# Mutating a minibinder against DNA polymerase epsilon subunit 4

The target is DNA polymerase epsilon subunit 4: MAAEVAAPESLEGSGSQEDAGPSSPPAAHPAPCPSKQARLPLSRIKALMKADPDLSLASQESVFVISKATELFIETIAKDAYLYAQQGKRKTLQRKDLDNAIDAIDEFAFLEGTLD

The starting binder has 74 residues: SIKKAIEVMIKVVKRAGEENGEEAKKAAKKLEKLLKKAKKDDKKAKKFIKLFKKLIKFGFKEFGLDDLLKDDDN

In the starting model, the binder's four helices cover a largely helical site. Hydrophobic target residues such as L48, L55, F73, I74 and F110 form much of it, with charged residues such as D52, D54 and D106 alongside. All structures and binding outcomes here come from computation, not experiment.

Each variant is compared with the parent, the best design so far. Names like F73 refer to the target, while binder residues are given by position.

## A to L at position 28, K to L at position 57

The alanine grazes V65, and the lysine rests on T114, hydrogen-bonding to its backbone. Going by predicted binding, is this variant worth synthesizing?

Result: No, it is predicted to bind worse.

Leucine 28 still only grazes V65. Leucine 57 touches T114 and L115 but cannot make the hydrogen bond, a plausible cost, though the two mutations aren't separated.

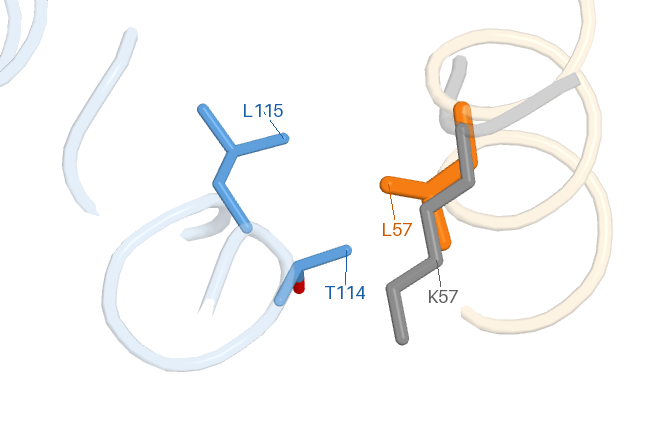
K to L at position 57 beside T114 and L115, with the old side chain gray, the new one orange and target residues blue. Only one of the repeated predictions is pictured each time, with dashes for its possible hydrogen bonds; the text follows the consensus of the predictions, so the two can differ.

## D to L at position 71

This helix 4 aspartate lies against R95. Is leucine likely to reinforce the interaction?

Result: Yes, it is likely reinforced, and this variant becomes the parent.

Position 71 now sits against E75. Removing a negative charge may let helix 4 settle beside this acidic part of the target.

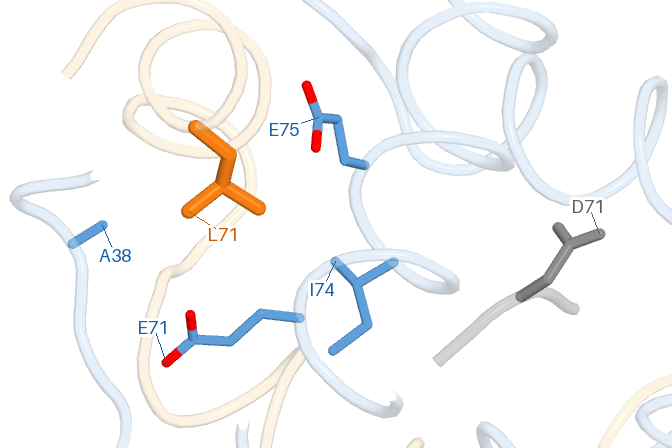
D to L at position 71 near E71, I74 and E75, with the old binder laid onto the new pose.

## A to S at position 16, F to R at position 63

The alanine touches K68 and A69, and the phenylalanine contacts R39, L40, E71 and I74. What happens to target engagement?

Result: Probably no change.

Serine adds a hydrogen bond to the A69 backbone. Arginine keeps I74, reaches A38 and forms a salt bridge with E75, perhaps offsetting the ring's lost packing.

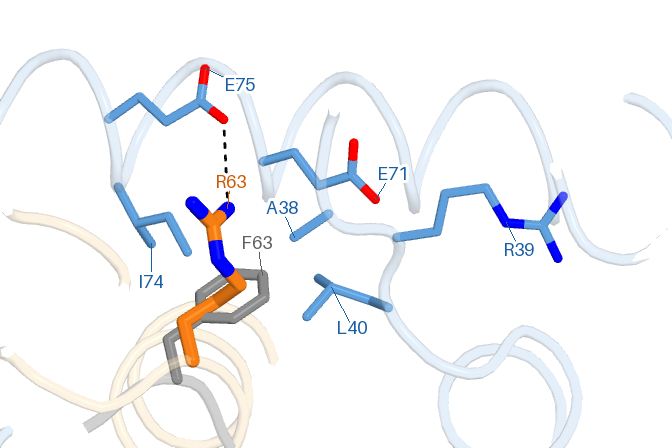
F to R at position 63 among R39, L40, E71, I74 and E75.

## G to V at position 59

This helix 3 glycine just brushes L40 and I74. Is a valine variant predicted to bind better or worse than the parent?

Result: Worse; predicted binding drops.

Valine packs against both, but binder positions 55, 60 and 62 lose I66, I77 and L40, respectively. The branched side chain may wedge apart a close fit.

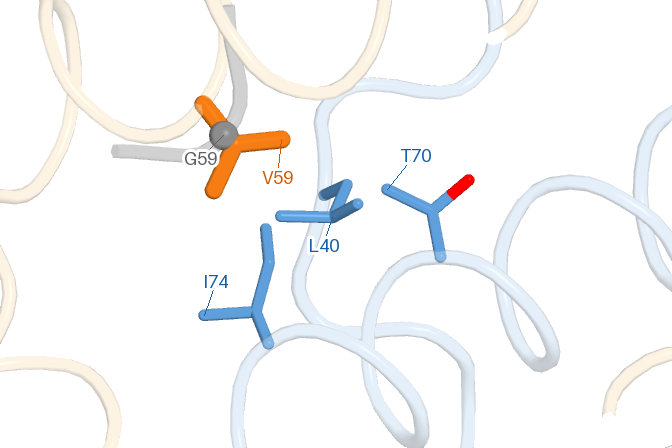
G to V at position 59 beside L40, T70 and I74.

## L to V at position 31, F to W at 48, L to F at 68, D to E at 72

Position 31 touches S62, V65 and I66, position 48 touches L55 and L57, and position 68 touches A78 and L93. The aspartate sits near E75 and forms a salt bridge with K79. Is this variant expected to keep, gain or lose binding?

Result: It is expected to lose binding.

Valine barely reaches the target, tryptophan loses L57, and glutamate drops the salt bridge. Phenylalanine contacts L93, Q94, R95 and L98. Thinner packing may contribute, but no single mutation can be blamed.

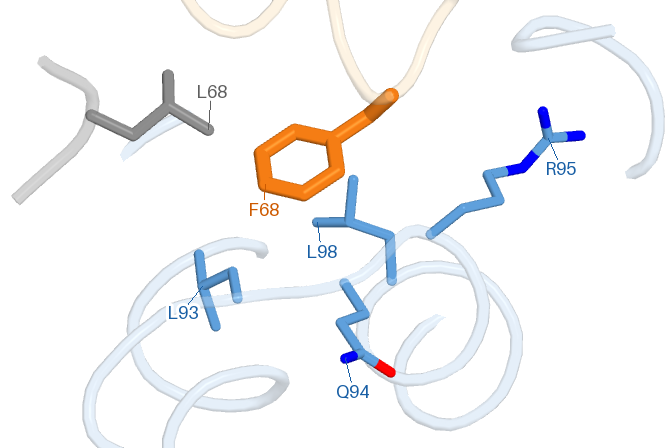
L to F at position 68 near L93, Q94, R95 and L98, with the old binder laid onto the new pose.

## L to I at position 31, D to V at position 72

The leucine lies on S62, V65 and I66, and the aspartate sits between E75 and K79. Is this pair worth making?

Result: Yes, it is predicted to bind more tightly, and both mutations carry forward.

Isoleucine adds L57 to the existing contacts, while valine meets A78 and K79. Better hydrophobic fit, relief of repulsion from E75, or both could outweigh the lost salt bridge.

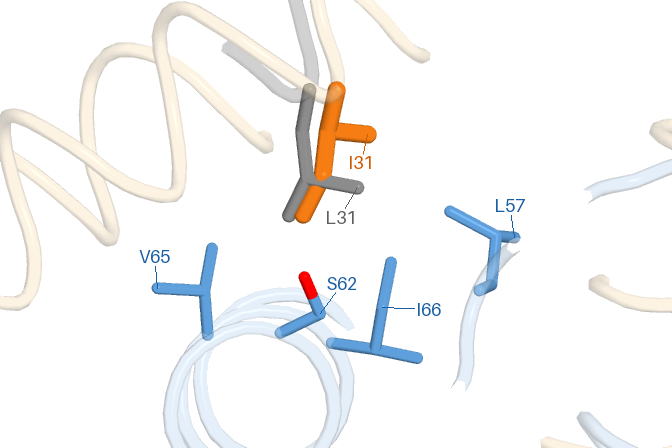
L to I at position 31 among L57, S62, V65 and I66.

## A to S at positions 16 and 24

Alanine 16 touches K68 and A69, and alanine 24 touches F64. Are two serines likely to strengthen the interaction?

Result: No, it is likely left as is.

Serine 16 again bonds to the A69 backbone, while serine 24 only skims F64 and its neighbors. A hydroxyl already bonds well to water, so a new hydrogen bond may bring little net gain.

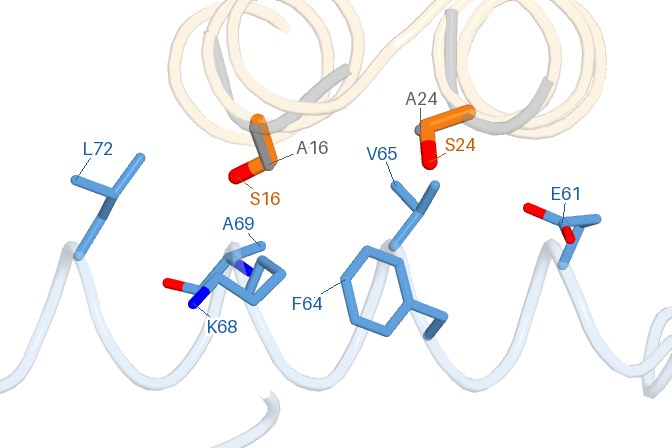
A to S at positions 16 and 24, with E61, F64, V65, K68, A69 and L72.

## L to F at position 68

In this parent, the leucine contacts L93 and L98. How does phenylalanine alone affect engagement?

Result: Engagement is probably weaker.

The ring keeps L93 and reaches I74 and A78, but leaves L98. Both variants carrying it fare worse, suggesting it is too bulky or rigid here.

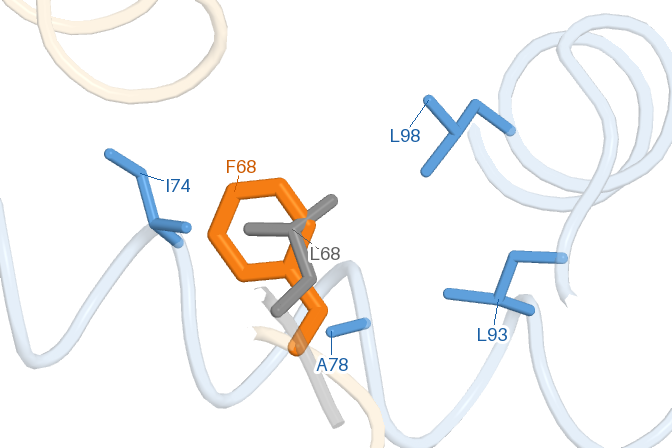
L to F at position 68 among I74, A78, L93 and L98.

## K to R at position 53, D to G at position 67

The lysine rests on T114, and the aspartate has no lasting target contact. Is this variant expected to bind better or worse?

Result: Better; predicted binding improves, giving a new parent.

Arginine hydrogen-bonds to T114 and to the backbones of F110 and E112. Its multiple donors seem well suited to this stretch's exposed carbonyls. Glycine still makes no steady contact, though it could help indirectly.

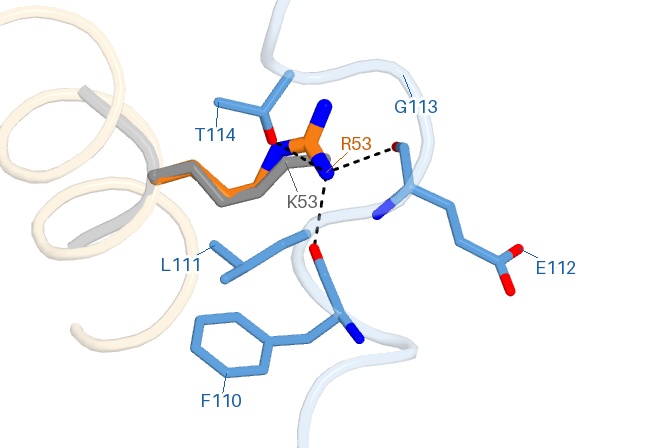
K to R at position 53 beside the target stretch from F110 to T114.

## R to Y at position 15

This helix 1 arginine leans on L72. With tyrosine, is predicted binding kept, gained or lost?

Result: It is likely kept.

Tyrosine leans on L72 too, so the contact apparently needs no positive charge.

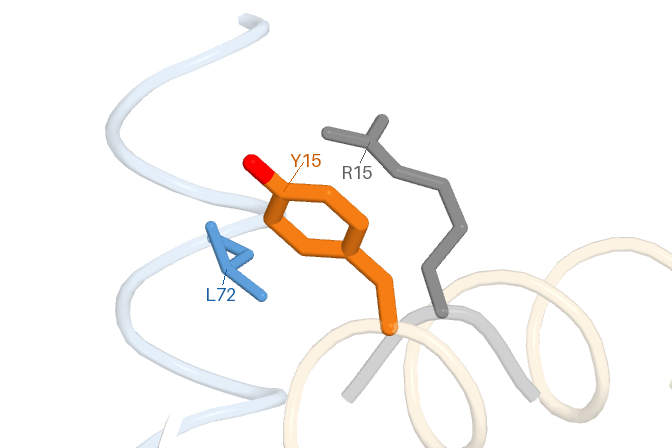
R to Y at position 15 beside L72.

## V to L at position 8, L to K at 34, L to A at 68, L to R at 69

Valine 8 touches F73 and E107, and leucine 34 grazes L55, S56 and L57. Leucine 68 contacts A78 and L98, and leucine 69 contacts Y82 and L93. Are these four mutations worth synthesizing?

Result: Yes, likely worth it, and all four join the parent.

Leucine 8 adds F108, and lysine lies along S56 and L57. Arginine keeps its predecessor's packing and adds hydrogen bonds to Y82 and the K91 backbone. Alanine largely withdraws, while binder position 65 picks up L98. The longer side chains plausibly help, but the credit can't be divided.

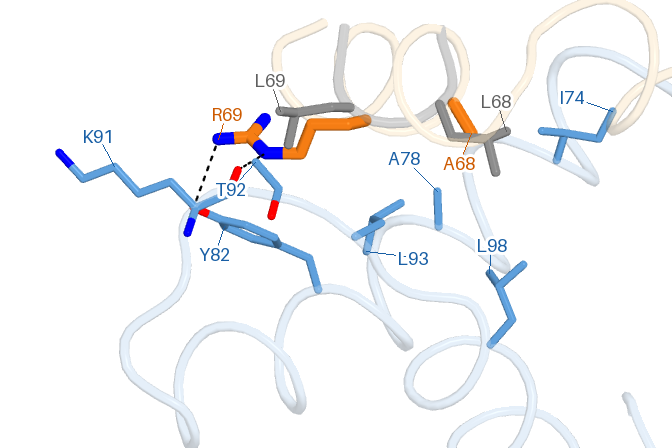
L to R at position 69 and L to A at position 68, with A78, Y82, K91, L93 and L98.

## N to L at position 74

The binder's last residue brushes R39 and E75. Is leucine likely to reinforce the interaction?

Result: No, it is likely unchanged.

Leucine only brushes R39, so this loop position seems too peripheral to matter.

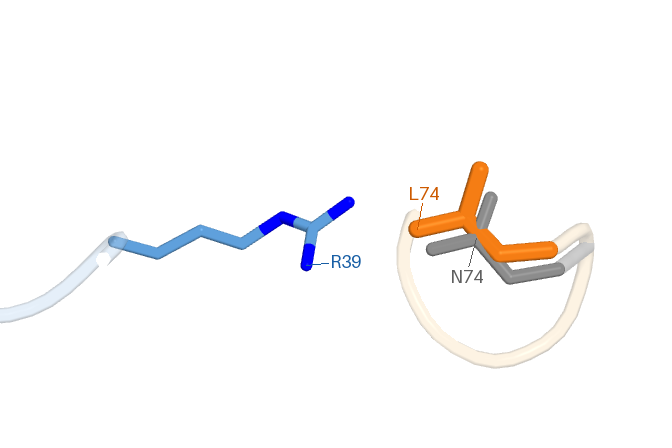
N to L at position 74 near R39.

## V to E at position 12

This helix 1 valine sits against F73. What does glutamate do to engagement?

Result: It probably makes no difference.

Glutamate touches L72 and F73 and hydrogen-bonds to T76. Its carbon stem may stand in for valine while the charged tip finds a polar partner.

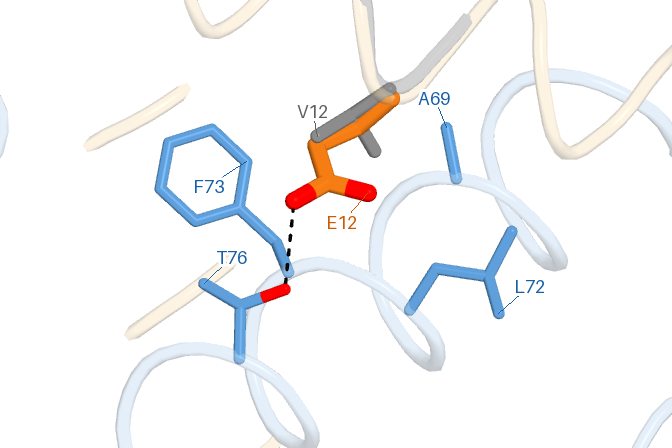
V to E at position 12 with A69, L72, F73 and T76.

## E to Q at position 23, A to V at position 27

Both helix 2 residues touch E61. Is this variant predicted to bind better or worse?

Result: Neither; predicted binding is about the same.

Glutamine eases away from E61, and valine adds S62 and V65. Binder positions 24 and 34 lose F64 and S56, perhaps canceling any gain.

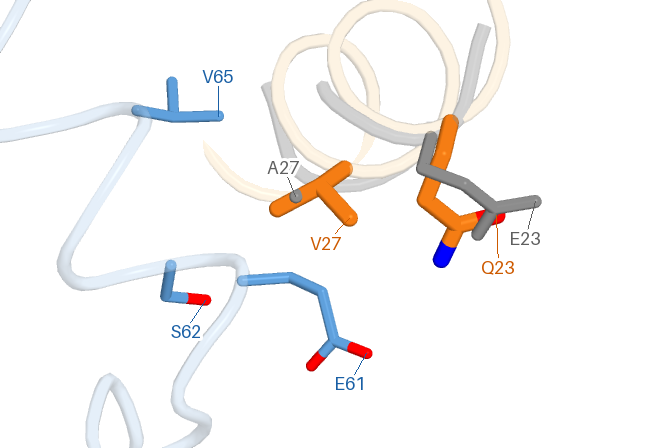
A to V at position 27 and E to Q at position 23, with E61, S62 and V65.

## A to G at position 24, E to R at position 62

The alanine touches F64, and the glutamate lies on L40 and P41. Is binding expected to hold, rise or fall?

Result: It is likely to hold.

Glycine loses F64, while arginine keeps both of glutamate's partners. Those are nonpolar, which may explain why either charge serves.

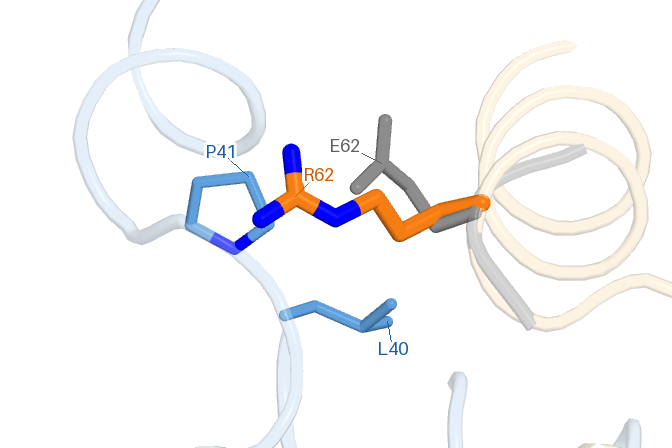
E to R at position 62 beside L40 and P41.

## L to A at position 71

The leucine now contacts R39, I74 and E75. Does its predicted binding make the alanine version worth synthesizing?

Result: Probably not; predicted binding is unchanged.

Alanine retains only E75. This suggests the earlier gain here owed more to removing aspartate than to leucine's bulk.

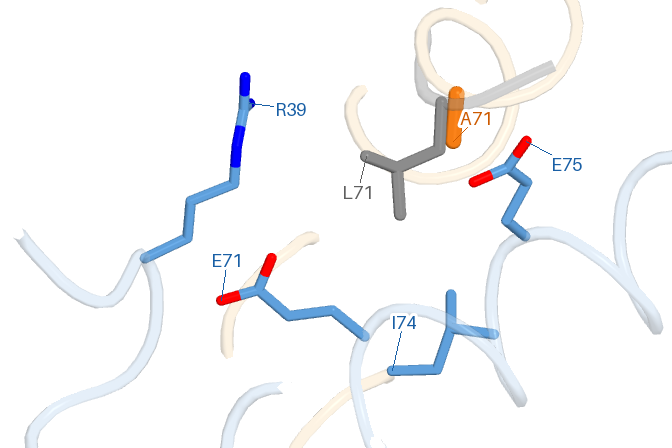
L to A at position 71 with R39, E71, I74 and E75.

## R to Y at position 15, K to E at position 54

The arginine touches L72, and the lysine touches L48. Is this pair likely to strengthen the interaction?

Result: No, it likely stays as is.

Tyrosine again keeps L72, and glutamate only skims L48. Since the tyrosine made no difference alone, lysine 54 also appears dispensable.

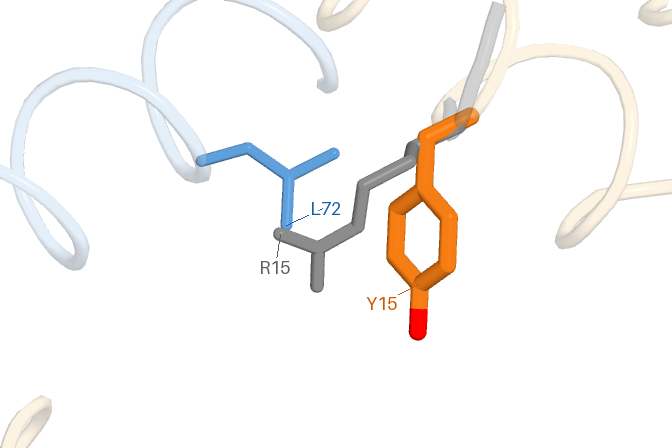
R to Y at position 15 next to L72.

## L to A at position 55, F to Y at position 60

The leucine contacts I45, L48 and I66, and the phenylalanine contacts I74, I77, L98 and L115. What follows for engagement?

Result: Probably no change.

Alanine trades its predecessor's partners for T70. Tyrosine keeps the ring's contacts and hydrogen-bonds to the I74 and A78 backbones. A loss and a gain may cancel, but neither is tested alone.

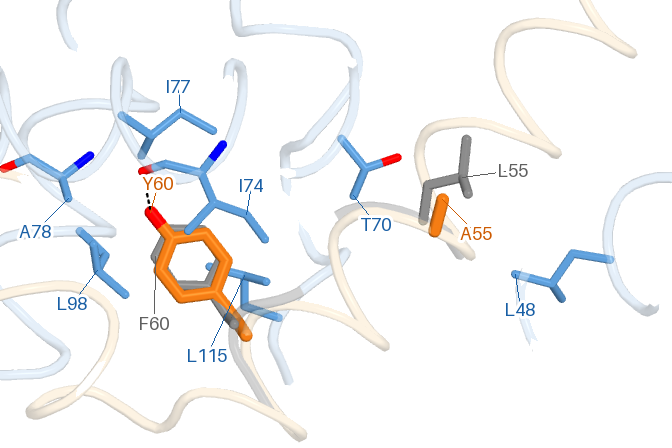
F to Y at position 60 and L to A at position 55, with L48, T70, I74, I77, A78, L98 and L115.

## The final design

The best design is the parent formed by the mutations at positions 8, 34, 68 and 69: SIKKAIELMIKVVKRAGEENGEEAKKAAKKIEKKLKKAKKDDKKAKKFIKLFRKLIKFGFKEFGLDGARKLVDN

It also inherits isoleucine 31, arginine 53, glycine 67, leucine 71 and valine 72. Its interface is modelled with confidence, and it is predicted to bind far better than the starting design.

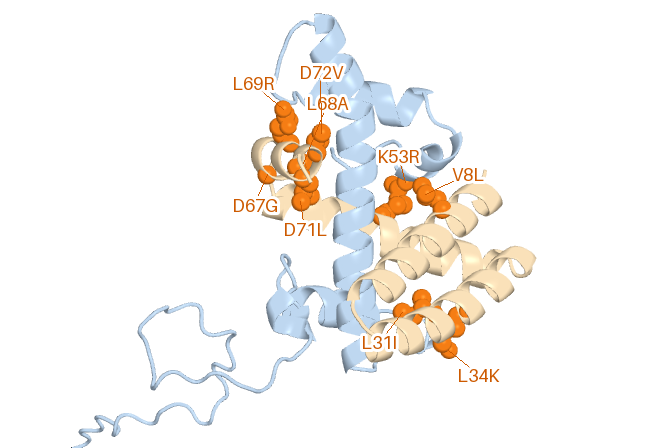
The final complex, with the target pale blue, the binder pale orange and side chains that differ from the start as orange spheres.

## What this target wants

The predictions favor a broad hydrophobic face. Binder positions 8, 52 and 56 cover F73, positions 51, 55 and 58 cover L48, isoleucine 31 spans V65 and I66, and an aromatic ring at 60 lies among I74, I77 and L98. Several of these are never mutated, so their importance is inferred from contacts.

Around that face, the favored designs have long hydrogen-bond donors: arginine 53 for the F110 to T114 stretch, arginine 69 for Y82 and K91, and the original lysine 57. Both arginines arrive with other mutations, so their individual value is uncertain. Near E75, uncharged residues at 71 and 72 are preferred to aspartate.

The predictions argue against valine in place of glycine 59 and phenylalanine at 68. Positions 12, 15, 16, 24, 54, 62 and 74 tolerate the substitutions tried, but offer no predicted gain.